# Side-chain swaps in a minibinder against a Lactococcus lactis thioredoxin family protein

Target, a thioredoxin family protein from Lactococcus lactis: MKIKIKNKKIFFTGRRILILSITIALVTAGGGYFYSRSQTMKETPHLMQKLEENDSKKEVLVFFRPGCPYCEAGKQKIEEISKKAKVPVYYVNTRSEIGKVLVKNFDLKYASTLTVIDSGHFKNIAYADKINGKIVPLTSNIKRVFNDKLNDVH

Starting binder, 68 residues: QHYVYYGPVRPMSMRKIIDEIRRYLESKARGNPAEVREVDRPYDPRGFFPGPSEAAAAADPDARRRAA

Predicted starting complex, target first:
């Protein structure tokens, strides 16, 4: 006599909790995946072609490795500052086939490196370091690399 | 401003580097990567490589004395 209402209420409540739990798990996994993708540097598409076609006397290589905490710390600052720069900028994954050869030729010591190429010469500059136990961008170094006098307007 | 890692200015030829990349990619396409070896250097071991401060100390043992 009382069975119908109790069973329906228990079944309905359990099903809603299960569906909600599955929904939360899917949203959390999906959100985490998209957030992780948006935080990772990506190699310049068609990198070899762009390097071959470049006629500028000055260019900047941004070296990175996926999962490198120093590289992740510098990403936003480099993107912000480089957008205002007039120099060609290329992103190089140190683990890519092209990246491996570039790492060798520029004698990189770590992934979080900016290589400034100018008129047959190069210089390597760090863009992140651990300061007071925290990995932070080296904003001055990044600005110096990208601080073309044409970009001092700001 | 204190620069933790700041390499010297060194000569290079972008043409020579591009030619090396091209030779490497062509060799790999033929299935013979031995002509252009991958660089076996511990510079980017998935986050285990030290930061600029540690890398600078390893490359120049006297760096700590100069900084002090």
């Amino acid at each position: 006599m009382k069975i119908k209402i109790k069973n329906k209420k228990i079944f309905f409540t359990g099903r809603r909790i299960l569906i909600l739990s599955i929904t939360i798990a899917l949203v959390t996994a999906g959100g985490g995946y998209f957030y992780s993708r948006s935080q990772t540097m990506k190699e310049t598409p068609h990198l070899m072609q762009k390097l071959e076609e470049n006629d500028s006397k000055k260019e900047v290589l941004v070296f990175f490795r996926p999962g490198c905490p120093y590289c992740e710390a510098g990403k936003q600052k480099i993107e912000e500052i480089s957008k205002k720069a007039k120099v060609p900028v290329y992103y190089v994954n140190t683990r890519s086939e092209i990246g491996k050869v570039l790492v060798k030729n520029f004698d990189l010591k770590y992934a979080s490196t900016l290589t400034v190429i100018d008129s047959g010469h190069f210089k390597n500059i760090a863009y992140a370091d651990k300061i007071n136990g925290k990995i932070v961008p080296l904003t001055s170094n990044i600005k110096r690399v990208f601080n073309d006098k044409l970009n001092d307007v700001h | 401003q204190h620069y933790v890692y700041y390499g010297p200015v060194r000569p290079m030829s972008m043409r020579k580097i591009i030619d090396e990349i091209r030779r490497y990619l062509e060799s790999k396409a033929r299935g013979n990567p031995a002509e252009v070896r991958e660089v076996d250097r511990p510079y980017d071991p998935r986050g285990f490589f030290p930061g600029p401060s540690e890398a600078a100390a390893a490359a120049d043992p006297d760096a700590r004395r100069r900084a002090a």

The binder's first helix lies against a helical face of the target that includes Met48, Ile98, Val101 and Leu102. Its opening strand and loop follow target residues Gly120 to Ile125, and its third helix sits near the target's Tyr70, Tyr110 and Asp129. Every structure and binding effect here is computed, not measured in a laboratory. Each step makes two swaps in the running best, initially the starting binder.

Step 1. The I21N, D44R variant is predicted to bind far worse. Binder Ile21 originally nestles among the target's Met48, Ile98, Val101 and Leu102, while binder Asp44 has no steady partner. The variant cannot be placed with confidence, plausibly because polar asparagine suits that greasy patch poorly.

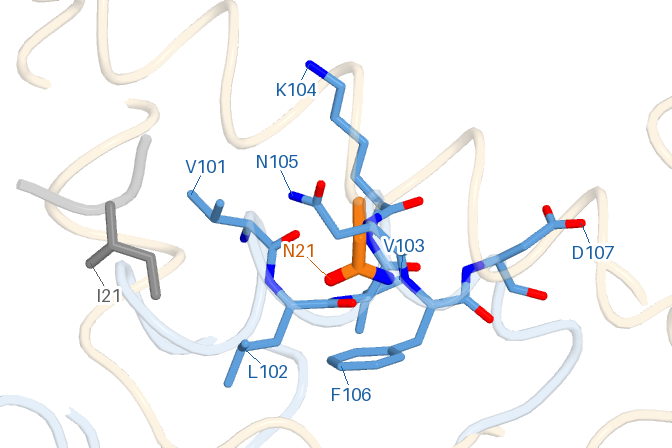
I21N (old side chain gray, new orange), laid onto the earlier pose near target Val101, Leu102 and Phe106 (blue). Here and below, any dashes link polar atoms that lie close in one sampled model; the description keeps to bonds found in a majority of the models.

Step 2. R41W with Y43L, predicted call: little difference. Binder position 41, previously idle, now rests a tryptophan on the target's Val103, Tyr110 and Ala111, while position 43 loses its hold on Val103. Gain and loss may cancel, and neither swap is kept.

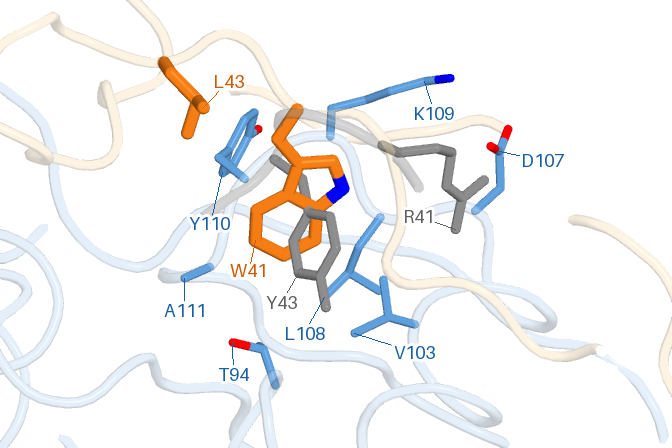
R41W and Y43L near target Val103, Tyr110 and Ala111.

Step 3. Here I21Q and E54M lower predicted binding sharply. Replacing binder Glu54 removes a negative charge near the target's Asp129, which might be expected to help, yet no reliable placement emerges. A polar amide in the hydrophobic seat of binder Ile21 is again the likelier cause.

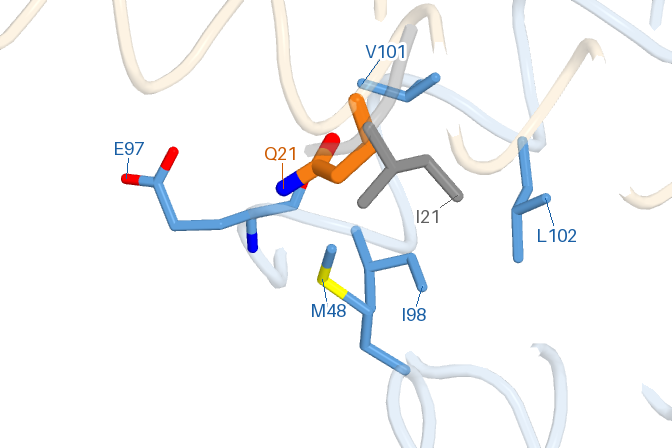
I21Q with target Met48, Ile98, Val101 and Leu102.

Step 4. Following Y3S and R41Y, the modelled complex is about equally stable. Binder position 3 gives up only a glancing touch on target Asn141, and the new Tyr41 leans on target Lys109. Both changes seem peripheral, and the starting binder remains the running best.

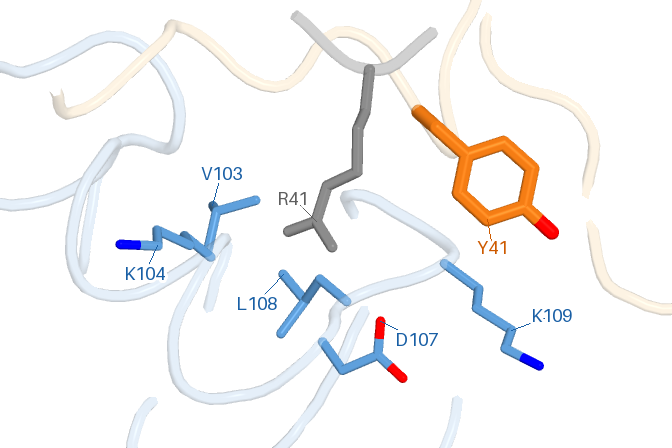
R41Y near target Lys109.

Step 5. The model says V39S and S53P leave the interface about as strong as before. Binder Ser39 meets target Lys104, where valine only brushed Lys100. Proline, lacking a hydroxyl and a backbone NH, forfeits binder Ser53's hydrogen bonds to target Asp129, which appear dispensable here. Neither swap is kept.

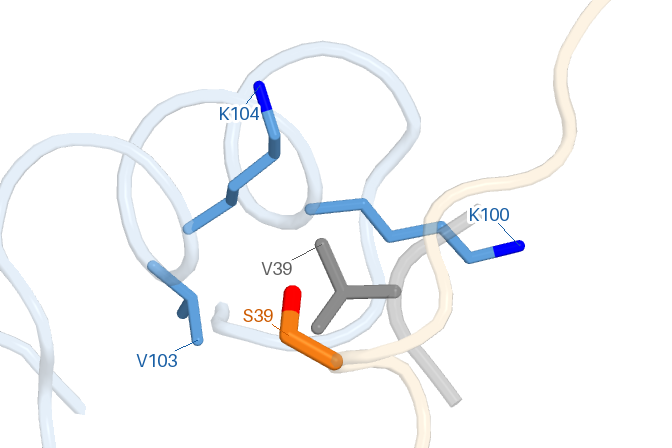
V39S near target Lys100, Val103 and Lys104.

Step 6. Per the model, binding after E26D and P42Y moves far upward, and this becomes the running best. Binder position 26 stays out of contact, but Tyr42 lies against target Lys104, which proline did not. An aromatic ring suits lysine's long carbon chain, so this may outweigh the lost salt bridge from binder Glu20 to that lysine. Binder Ile18 also gains target Met48, and neither swap is tested alone.

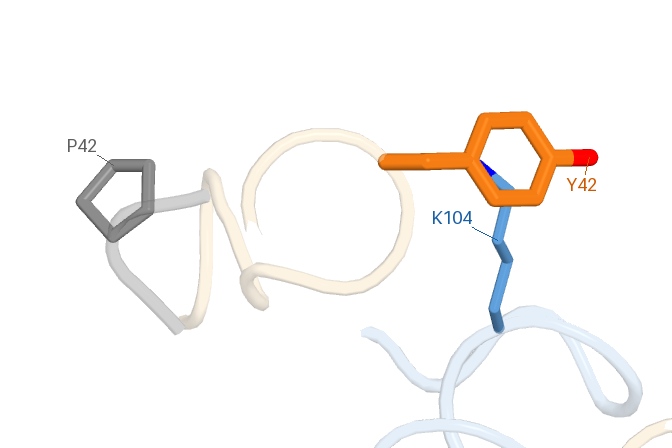
P42Y beside target Lys104, with the old binder laid onto the new pose.

Step 7. The Y6F, Y42N variant is predicted to bind worse. Binder Tyr6 hydrogen-bonds to the target's Thr113 and the backbone of Lys109. Phenylalanine has no hydroxyl, loses those bonds and relocates to target Lys123, Ile125, Asn141 and Arg144. Binder Asn42 still meets Lys104, though without a ring, so either swap could be responsible.

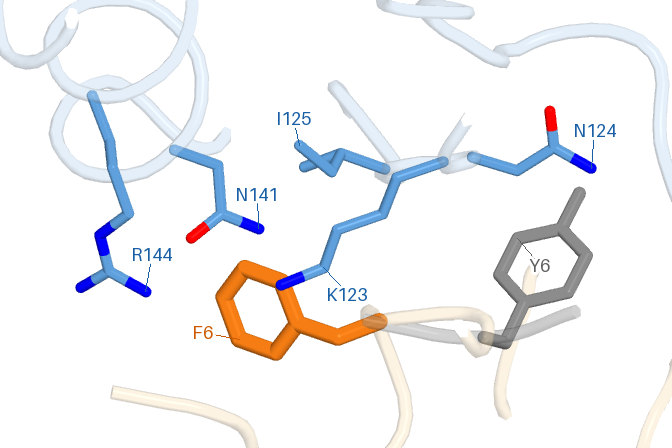
Y6F near target Lys123, Ile125, Asn141 and Arg144, with the old binder laid onto the new pose.

Step 8. R10Y with Y24H, predicted call: far worse. Binder position 10 stays against target Phe122 but loses its salt bridge to Asp107. Binder His24 keeps tyrosine's target partners, Glu97 and Val101, and adds a hydrogen bond to Glu97. The lost charge pair and smaller ring may both matter, though the contacts hardly explain so large a drop.

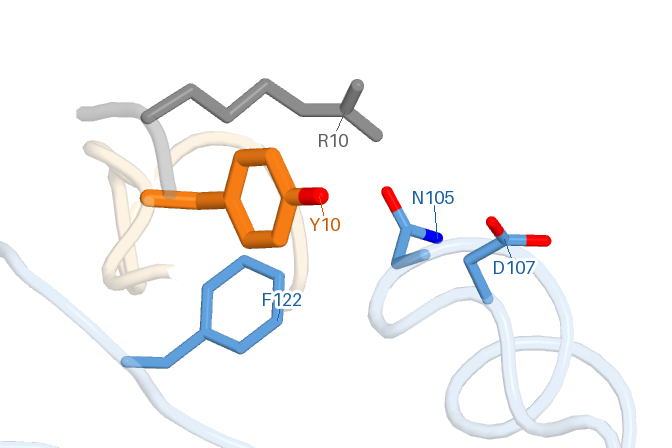
R10Y near target Asp107 and Phe122.

Step 9. Here I21K and E54R lower predicted binding steeply, leaving no trustworthy bound arrangement. Arginine could in principle pair with target Asp129, although it replaces binder Glu54, which now hydrogen-bonds to target Tyr70. The larger cost is probably burying lysine's charge in the nonpolar seat of binder Ile21.

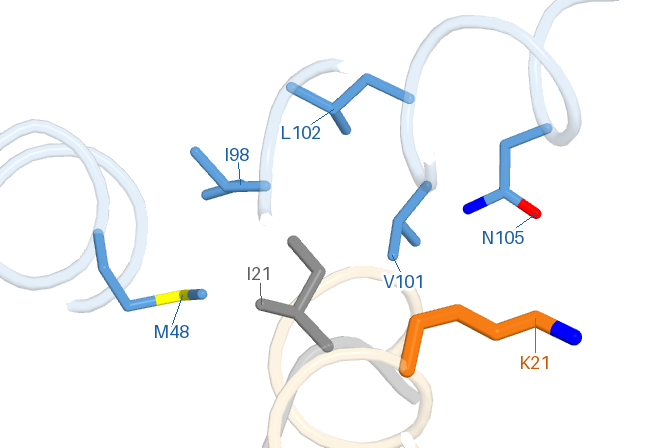
I21K with target Met48, Ile98, Val101 and Leu102.

Step 10. Following V9A and Y43I, the modelled complex is far less stable. Binder Ala9 loses valine's contact with target Lys123. Binder Ile43 touches target Lys100 and Val103, whereas tyrosine spanned Lys100, Val101 and Lys104. Leucine at 43 was tolerated in step 2, so any need for the ring may depend on its newer contacts.

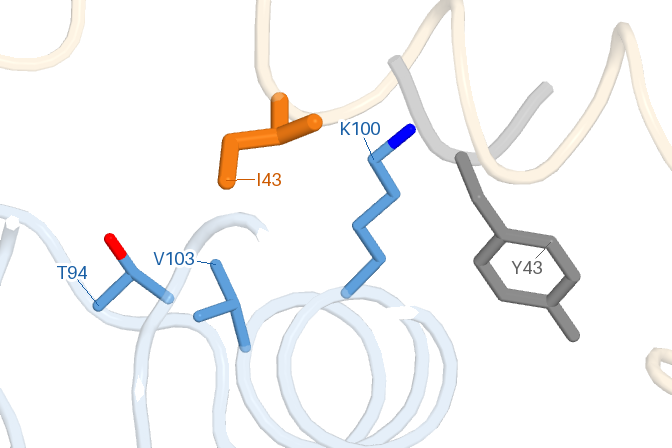
Y43I near target Lys100 and Val103, with the old binder laid onto the new pose.

Step 11. The model says P11R and F48N weaken the interface. Binder Arg11 sits more firmly on target His121 than proline did. However, binder Phe48 fills a broad niche formed by target Thr94, Val103 and Leu108 through Ala111, and asparagine holds none of it. Emptying that niche probably explains the loss.

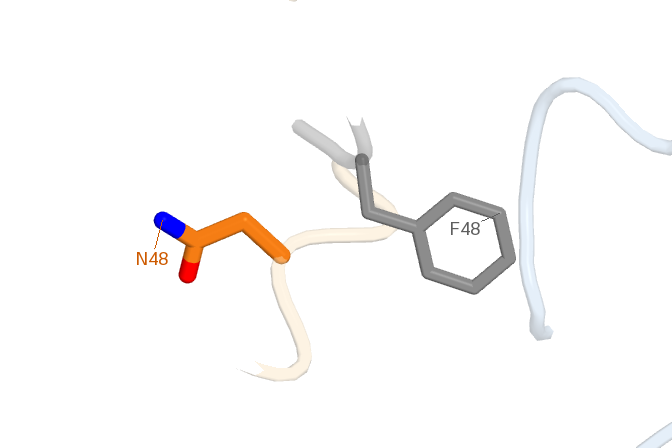
F48N, with the old binder laid onto the new pose and no target residue close enough to draw.

Step 12. Per the model, binding after V9E and K28R moves upward, giving a new running best. Binder Arg28 preserves lysine's salt bridge to target Glu97. Binder position 9 trades contact with target Lys123 for a backbone hydrogen bond to His121, and binder Tyr3 now pairs with target Ala126 and bonds to Asp129. The gain may come from this resettling of the strand.

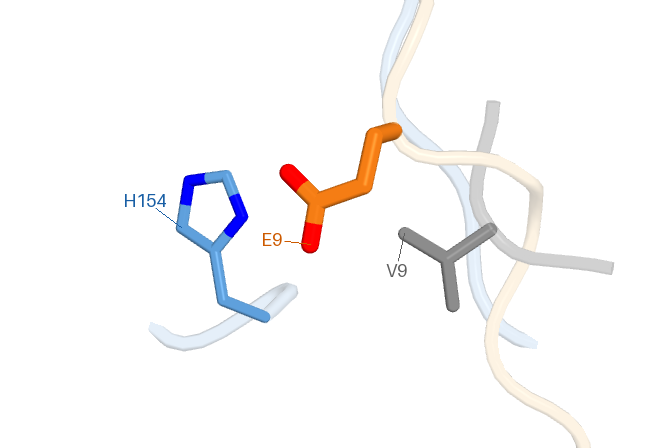
V9E near target His154, with the old binder laid onto the new pose.

Step 13. The Y24W, L25Y variant is predicted to bind far worse. Binder Trp24 keeps target Glu97 but loses Val101, while Tyr25 adds target Met48 to leucine's contact with Glu97. Binder Tyr3 also unpairs from target Ala126. Two larger neighboring side chains may disturb how the helix sits.

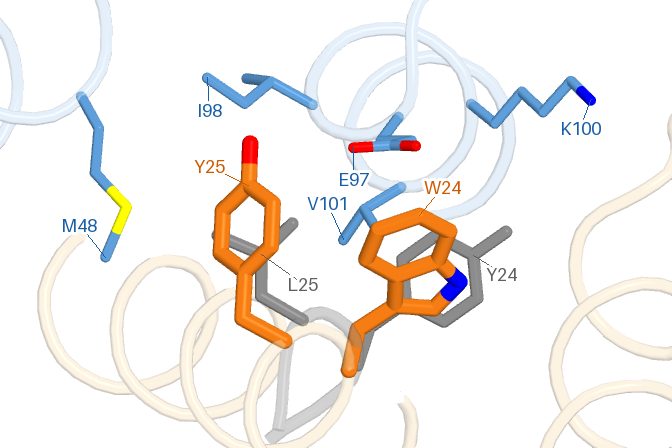
Y24W and L25Y near target Met48, Glu97 and Val101.

Step 14. I21M with A55V, predicted call: worse. Binder Met21 retains isoleucine's hydrophobic partners, and Val55 still rests on target Tyr110, though binder Tyr5 loses target Asp107 and Phe122. The contacts at the swapped positions do not explain the decline. Flexible methionine may fit less snugly, or valine may suit the third helix poorly.

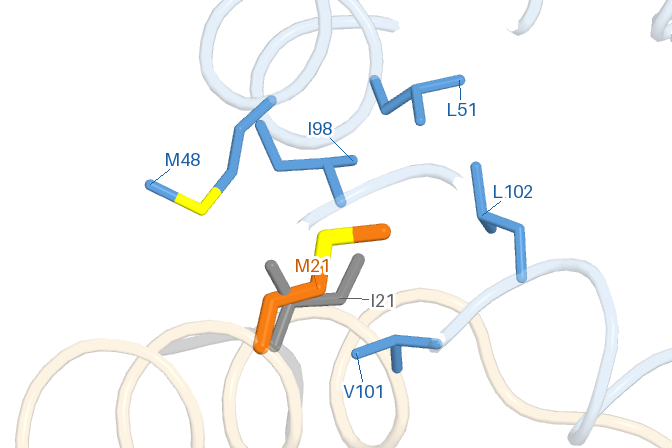
I21M with target Met48, Ile98, Val101 and Leu102.

Step 15. Here R10N and Y24E lower predicted binding greatly. Binder Arg10 by now only grazes target His121, and asparagine has no steady contact. Binder Glu24 keeps target Val101 but loses Glu97. Replacing a ring with an acid beside another acid seems the likelier problem.

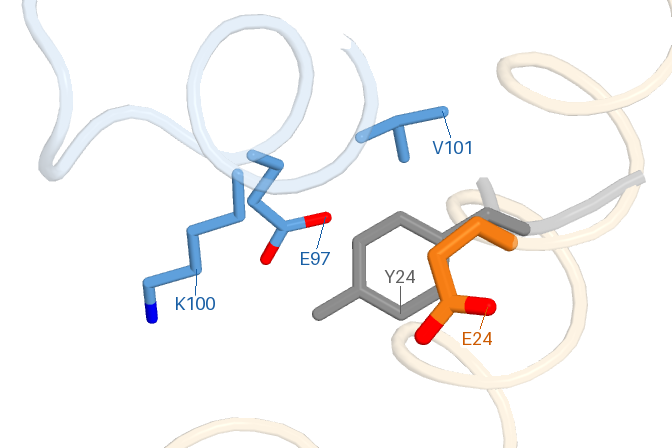
Y24E near target Glu97, Lys100 and Val101.

Step 16. Following G7F and P52L, the modelled complex is less stable, and the binder shifts. Binder Phe7 touches target Asn124 but loses glycine's backbone bond to Phe122. Binder Pro52 tucks among target Tyr70, Tyr110, Ala126, Ala128 and Asp129, whereas leucine reaches only Lys109 and Tyr110. Both sites may need compact residues.

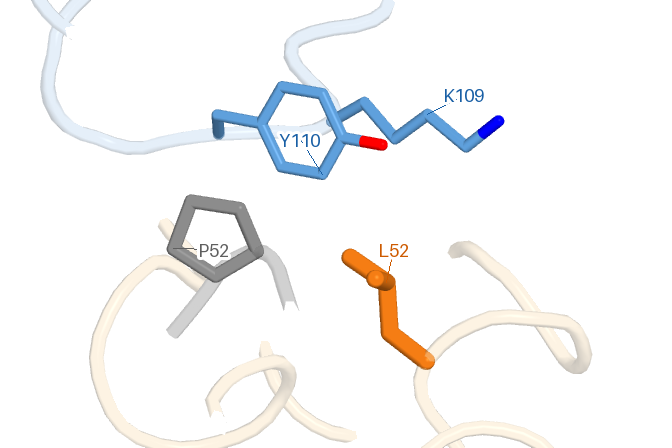
P52L near target Lys109 and Tyr110, with the old binder laid onto the new pose.

Step 17. The model says R22G and G51D weaken the interface. Glycine erases binder Arg22's salt bridge to target Glu52 and tends to loosen helices. Binder Asp51 presses on target Tyr70, which glycine only skimmed, but this apparently does not compensate.

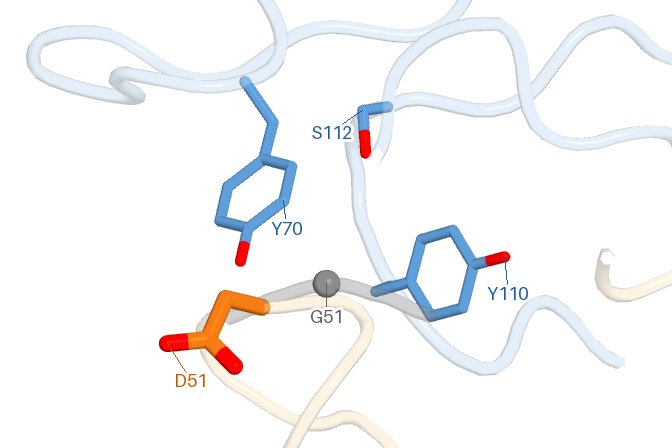
G51D near target Tyr70, Tyr110 and Ser112.

The overall best comes from step 12. It carries V9E, E26D, K28R and P42Y, and is predicted to bind far better than the start, with a confidently modelled interface.

Final binder: QHYVYYGPERPMSMRKIIDEIRRYLDSRARGNPAEVREVDRYYDPRGFFPGPSEAAAAADPDARRRAA

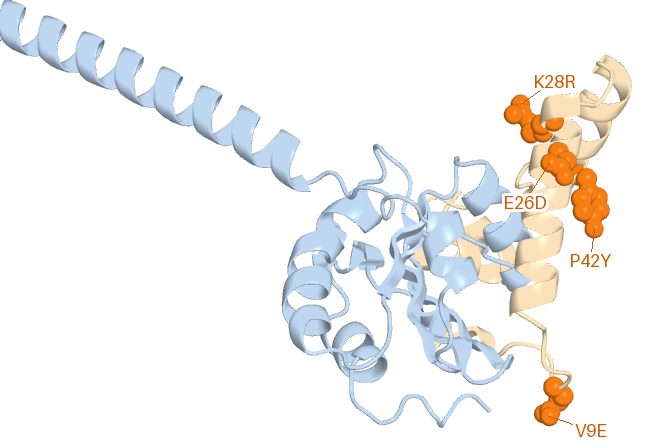
The final complex, target pale blue and binder pale orange, with side chains that differ from the start as orange spheres.

Because swaps come in pairs, each preference remains an inference. The predictions favor a hydrophobic side chain at binder position 21, with isoleucine the best tried, against the target's Met48, Ile98, Val101 and Leu102. They favor tyrosine at binder 24 over target Glu97 and Val101, tyrosines at 42 and 43 beside target Lys104, and phenylalanine at 48 in the niche by target Val103 and Tyr110. Positive side chains at binder 22 and 28 complement target Glu52 and Glu97. The binder's opening segment does best in the model when paired with the target backbone from Gly120 to Ala126, with compact Gly7 retained, as is Pro52 near target Tyr110. The swaps to avoid are those that put polarity or charge at binder 21, replace Tyr24, remove the ring at 48, or add bulk at 7 and 52.